Engineer: The surface in question is a patch of strands and neighbouring loops on a bacterial glyoxalase-like domain-containing protein. The design meant to cover it is a helical minibinder of 68 residues.

Target: MATPRVAAVSLDCADPSELGSFYAQLLAGETLWSSASSVGVRAAGVVLVAQRVTPYARPEWPGKSVVHLDLTATPDLETAITRAVRLGATLVEPQYDDRWSVLLDPAGHPFCITTLTPPE

Starting binder: DRELRRLADRAMNRGSKAAFREFTRLAKRRGYTPDQQYAIFVDVAPGASEKERKAVRHAVDYDFAETQ

Analyst: Every structure and binding outcome here is a computed prediction, with no laboratory measurement behind it. Each step mutates the best design so far, called the reference, and is judged against it.

Engineer: The starting binder has no reliable placement, so its D63, in helix 4, has no assignable partners. How does D63S affect binding?

Analyst: Favourably: predicted binding improves, and this becomes the reference. S63 hydrogen-bonds to target D97 and W100. A neutral hydroxyl probably suits that acidic neighbour better than a carboxylate does.

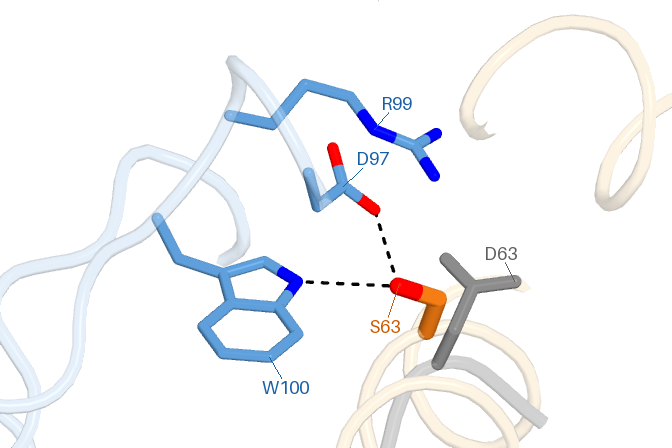
D63S beside target D97, R99 and W100, with the old side chain gray, the new orange and target residues blue. Throughout, dashed lines are the polar contacts of just the one model drawn; the description keeps to bonds found in a majority of the models.

Engineer: In helix 1, A11 just grazes target Y96. Would A11Y make the binder worse or better?

Analyst: Far worse, in the prediction. The binder has no dependable position, perhaps because the large ring lacks room.

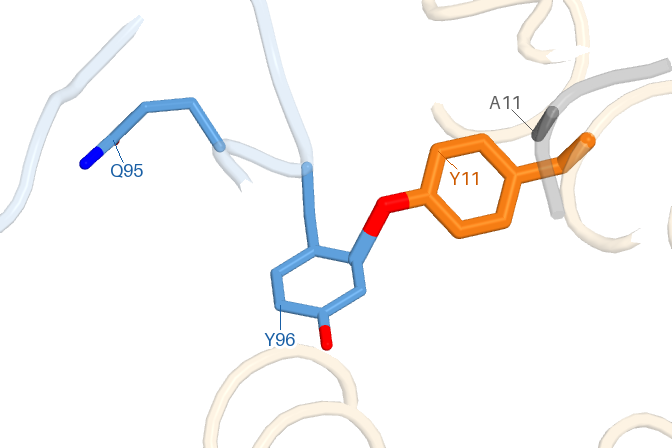
A11Y near target Q95 and Y96.

Engineer: H58, in helix 4, rests against target W61 and W100. Does H58F retain less affinity than the reference?

Analyst: No, it is predicted to hold far more, and is carried forward. F58 nestles against target H68, W100, V102 and C112, while binder Y62 gains contact with H68. A nonpolar ring seems well matched to this largely hydrophobic patch.

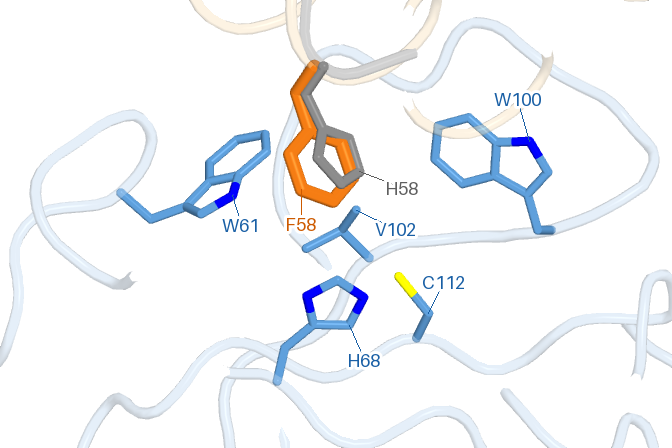
H58F among target W61, H68, W100, V102 and C112.

Engineer: F20, in helix 2, lies against target Y96 and D97. With F20R, is binding tightened or loosened?

Analyst: Greatly loosened, by the look of the prediction, with no trustworthy placement. Opposite charge near target D97 apparently cannot replace the aromatic packing.

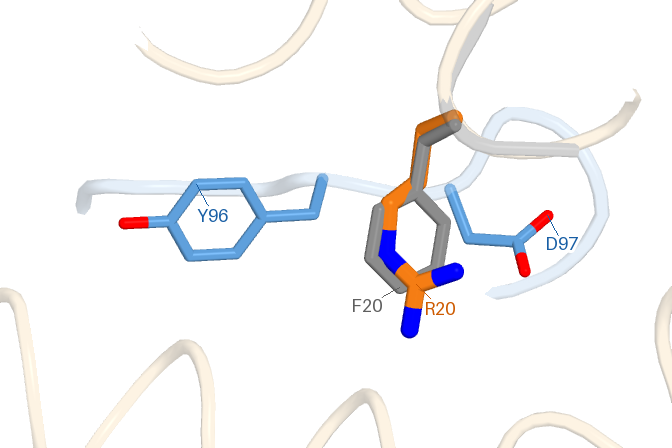
F20R overlaid on the reference pose, with target Y96 and D97.

Engineer: Binder Y62, in helix 4, touches target H68, D70, W100, C112 and T114, hydrogen-bonding to D70. What is the effect of Y62N?

Analyst: Very unfavourable: modelled binding suffers badly. N62 keeps only W100, probably being too short to span the patch. Binder F64 picks up target L116, but the binder's T24 and S63 lose hydrogen bonds to target R99 and D97, and its F58 leaves W100.

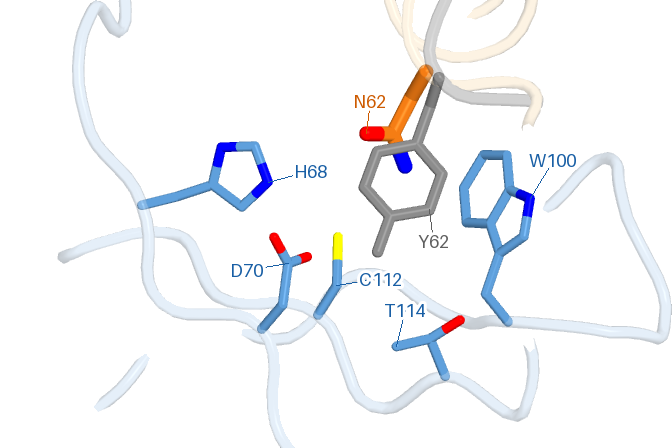
Y62N with target H68, D70, W100, C112 and T114.

Engineer: K17, in helix 2, runs along the target loop from Q95 to D98. Would K17Y be worse or better?

Analyst: Much worse, as computed, and no convincing arrangement emerges. A bulky, uncharged ring may fit this acidic loop poorly.

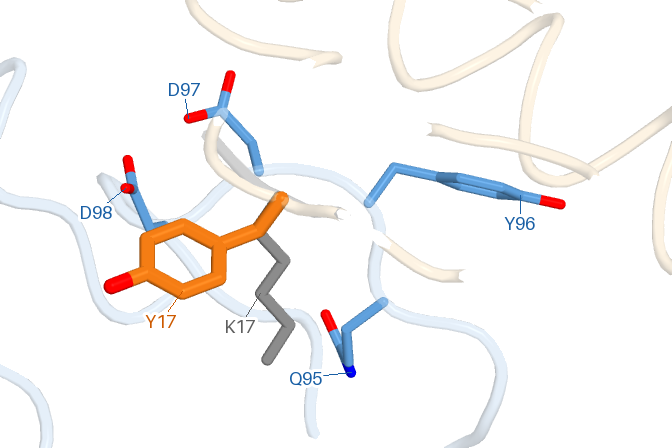
K17Y overlaid on the reference pose, with target Q95 through D98.

Engineer: Take that same lysine along the loop. Does K17R retain less affinity?

Analyst: No, predicted affinity is about the same, so lysine stays. R17 keeps those contacts and hydrogen-bonds to the target's Q95 backbone. Either long, positive side chain seems to serve.

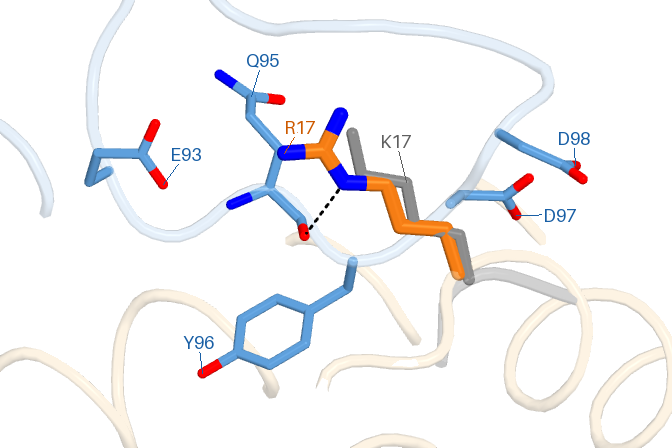
K17R beside target E93 and Q95 through D98.

Engineer: Binder F58 sits against target H68, W100, V102 and C112. Does F58M tighten or loosen binding?

Analyst: It loosens it sharply in the prediction, leaving the binder's position uncertain. Hydrophobicity alone appears insufficient. With histidine also falling short, the site likely prefers a side chain that is both aromatic and nonpolar.

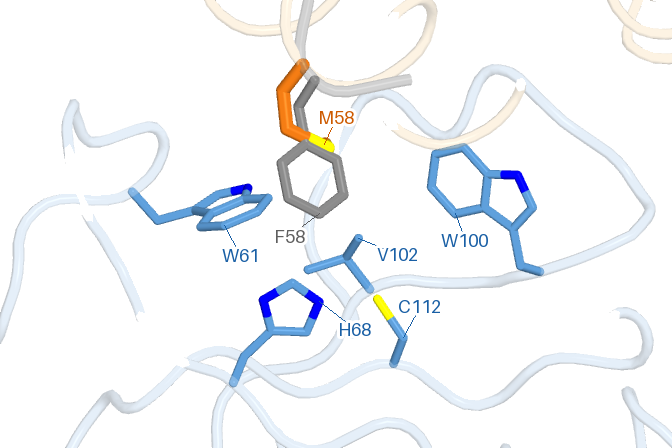
F58M among target W61, H68, W100, V102 and C112.

Engineer: R21, in helix 2, forms a salt bridge with target D98 and also touches the like-charged R99. How would you characterise R21F?

Analyst: Strongly unfavourable for predicted binding. F21 touches only R99, so the salt bridge presumably outweighs the repulsion. Binder T24 and the E52 backbone also lose hydrogen bonds to target R99 and Y96, and binder Y62 leaves target H68.

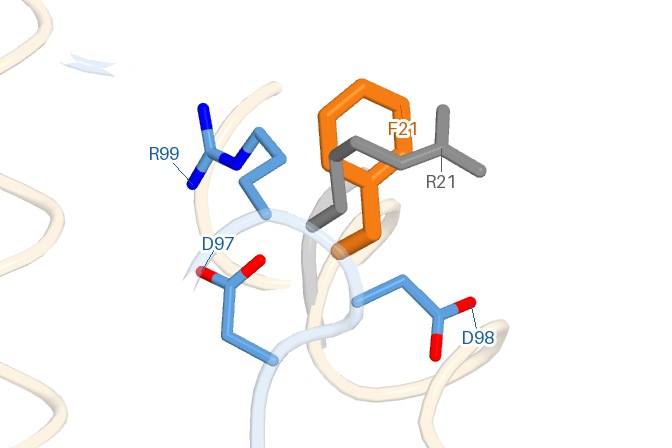
R21F near target D97, D98 and R99.

Engineer: Binder S63 hydrogen-bonds to target D97 and W100. Would S63R bind worse or better?

Analyst: Far worse, as modelled. R63 finds no lasting partner. Binder F64 gains target D70, L116 and P118, but binder T24, Y62 and E66 each lose an interaction, suggesting that the long side chain shifts the interface.

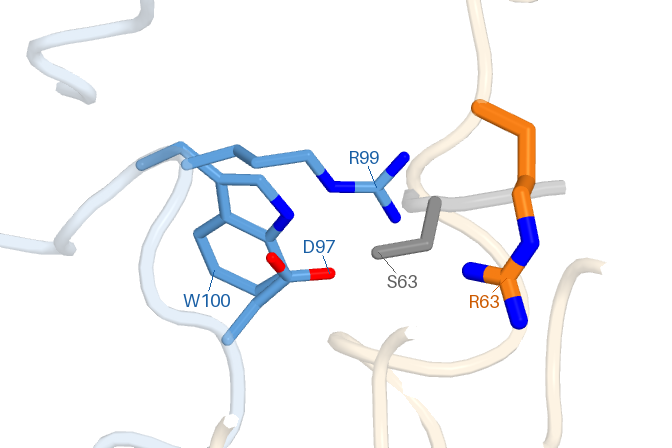
S63R beside target D97, R99 and W100.

Engineer: Binder Y62 spans the target's strands and hydrogen-bonds to its D70. Does Y62H retain less affinity?

Analyst: Yes, it is expected to retain less. H62 keeps target H68, W100 and C112 but loses D70 and T114. A smaller ring seems to preserve packing that asparagine cannot, while lacking tyrosine's reach.

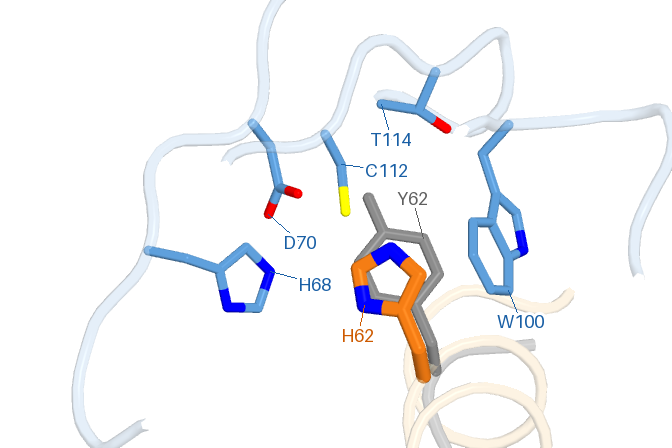
Y62H with target H68, D70, W100, C112 and T114.

Engineer: Back to binder K17, lying along target Q95 to D98. With K17E, is binding tightened or loosened?

Analyst: Loosened, going by the prediction. E17 touches the same residues, while binder A55 moves from target P94 to Y96. Repulsion from target D97 and D98 is the likely cost.

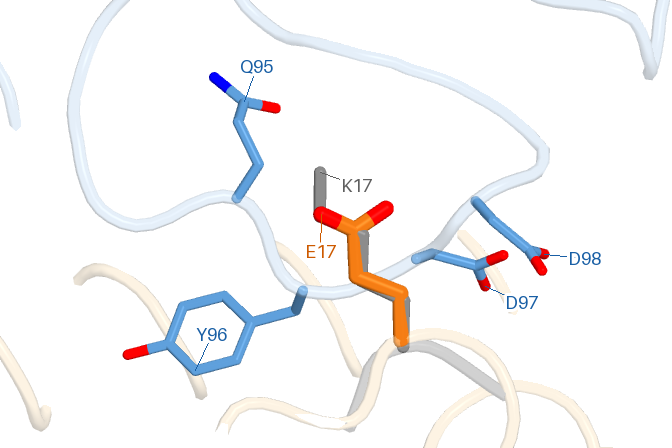
K17E beside target Q95 through D98.

Engineer: K51, in helix 4, leans on target P62. What does K51A do?

Analyst: Predicted binding suffers greatly. A51 only brushes that proline, which binder A55 now contacts, and binder Y62 loses target H68. Lysine's long stem may brace this edge.

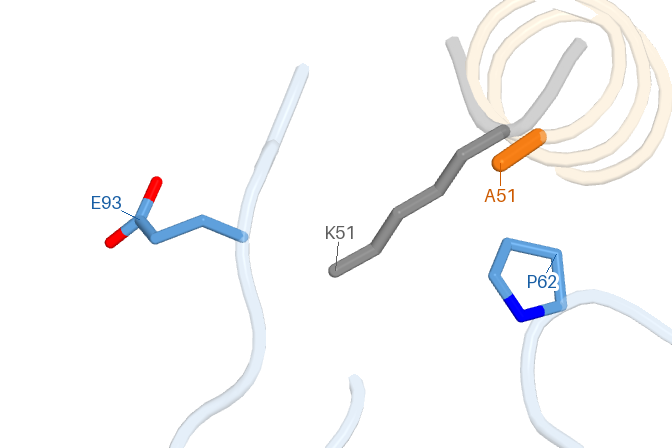
K51A near target P62 and E93.

Engineer: S63D restores the starting residue where serine bonds to target D97 and W100. Worse or better in this reference?

Analyst: Much worse, by the prediction. D63 forms a salt bridge with target R99 but sits near the negative D97, and binder T24 loses its hydrogen bond to R99. The new pairing apparently cannot repay those costs.

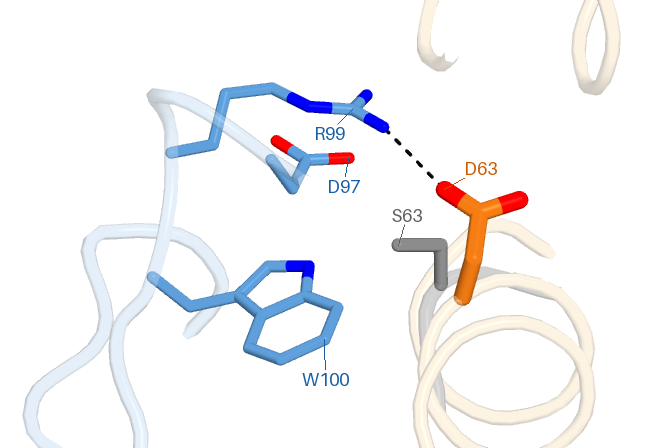
S63D beside target D97, R99 and W100.

Engineer: A55, in helix 4, is tucked against target W61 and P94. Does A55E retain less affinity?

Analyst: Yes, computed affinity falls. E55 contacts target P62 and Y96 instead, and binder M12 loses Y96. A larger, charged residue probably fits alanine's nonpolar niche poorly.

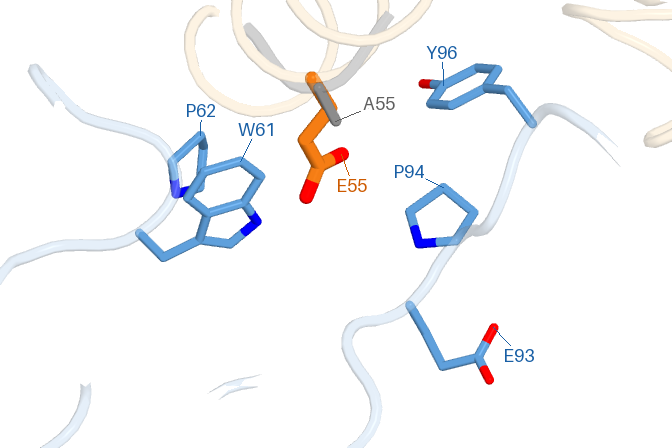
A55E among target W61, P62, E93, P94 and Y96.

Engineer: E66, in helix 4, touches target L116 and lies near the like-charged D70. Does E66H tighten or loosen binding?

Analyst: It tightens it, by the look of the model, and this becomes the reference. H66 keeps L116, and binder T67 joins it there. Removing repulsion from target D70 plausibly helps.

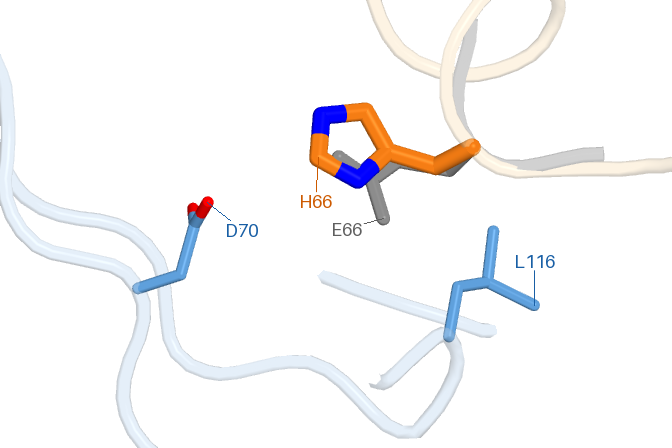
E66H near target D70 and L116.

Engineer: S16, in a binder loop, skims target Y96. What is the effect of S16D?

Analyst: Neutral: predicted binding is essentially unaltered, so serine stays. D16 has no consistent partner, suggesting a peripheral position.

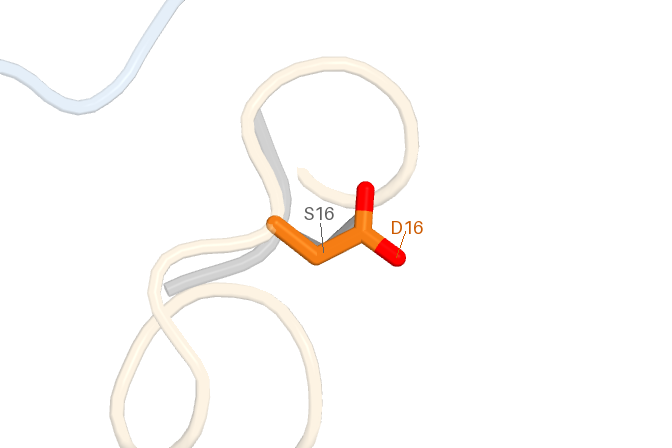
S16D, with no target residue near enough to draw.

Engineer: V56, in helix 4, rests on target Y96. Would V56L be worse or better?

Analyst: Neither, to judge from the prediction, and valine stays. L56 also meets Y96, so either aliphatic side chain seems adequate.

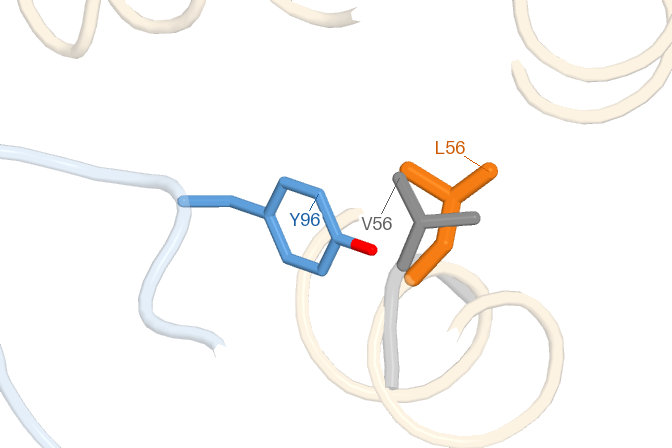
V56L beside target Y96.

Engineer: Which design comes out best overall?

Analyst: H58F+D63S+E66H, which has a confidently modelled interface and far better predicted binding than the start.

Its sequence: DRELRRLADRAMNRGSKAAFREFTRLAKRRGYTPDQQYAIFVDVAPGASEKERKAVRFAVDYSFAHTQ

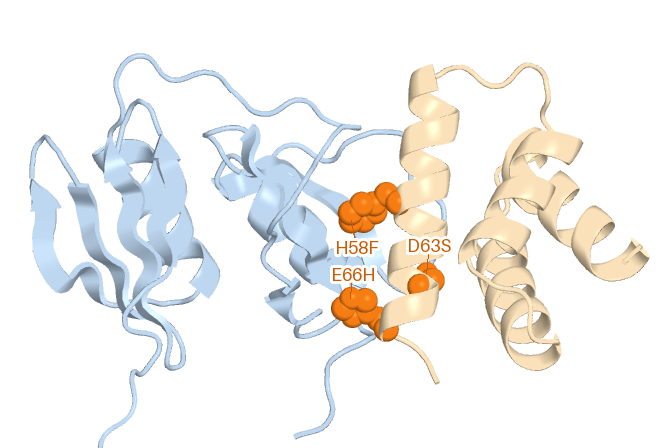
The final complex, target pale blue and binder pale orange, with the H58F+D63S+E66H side chains as orange spheres.

Engineer: So what does this target want from a binder?

Analyst: The predictions favour two aromatics from helix 4 over the target's H68, W100 and C112: phenylalanine at 58, and tyrosine at 62 reaching target D70. Nearby, they favour a small hydrogen-bonding residue at binder position 63, alanine at 55, a long lysine at 51, and histidine over glutamate at 66.

Against the target's Q95 to R99 loop, they favour binder F20 for packing, lysine or arginine at 17, and R21 for its salt bridge. They argue against acids at binder positions 17, 55, 63 and 66, bulk at 11 and 63, and giving up the rings at 20, 58 and 62.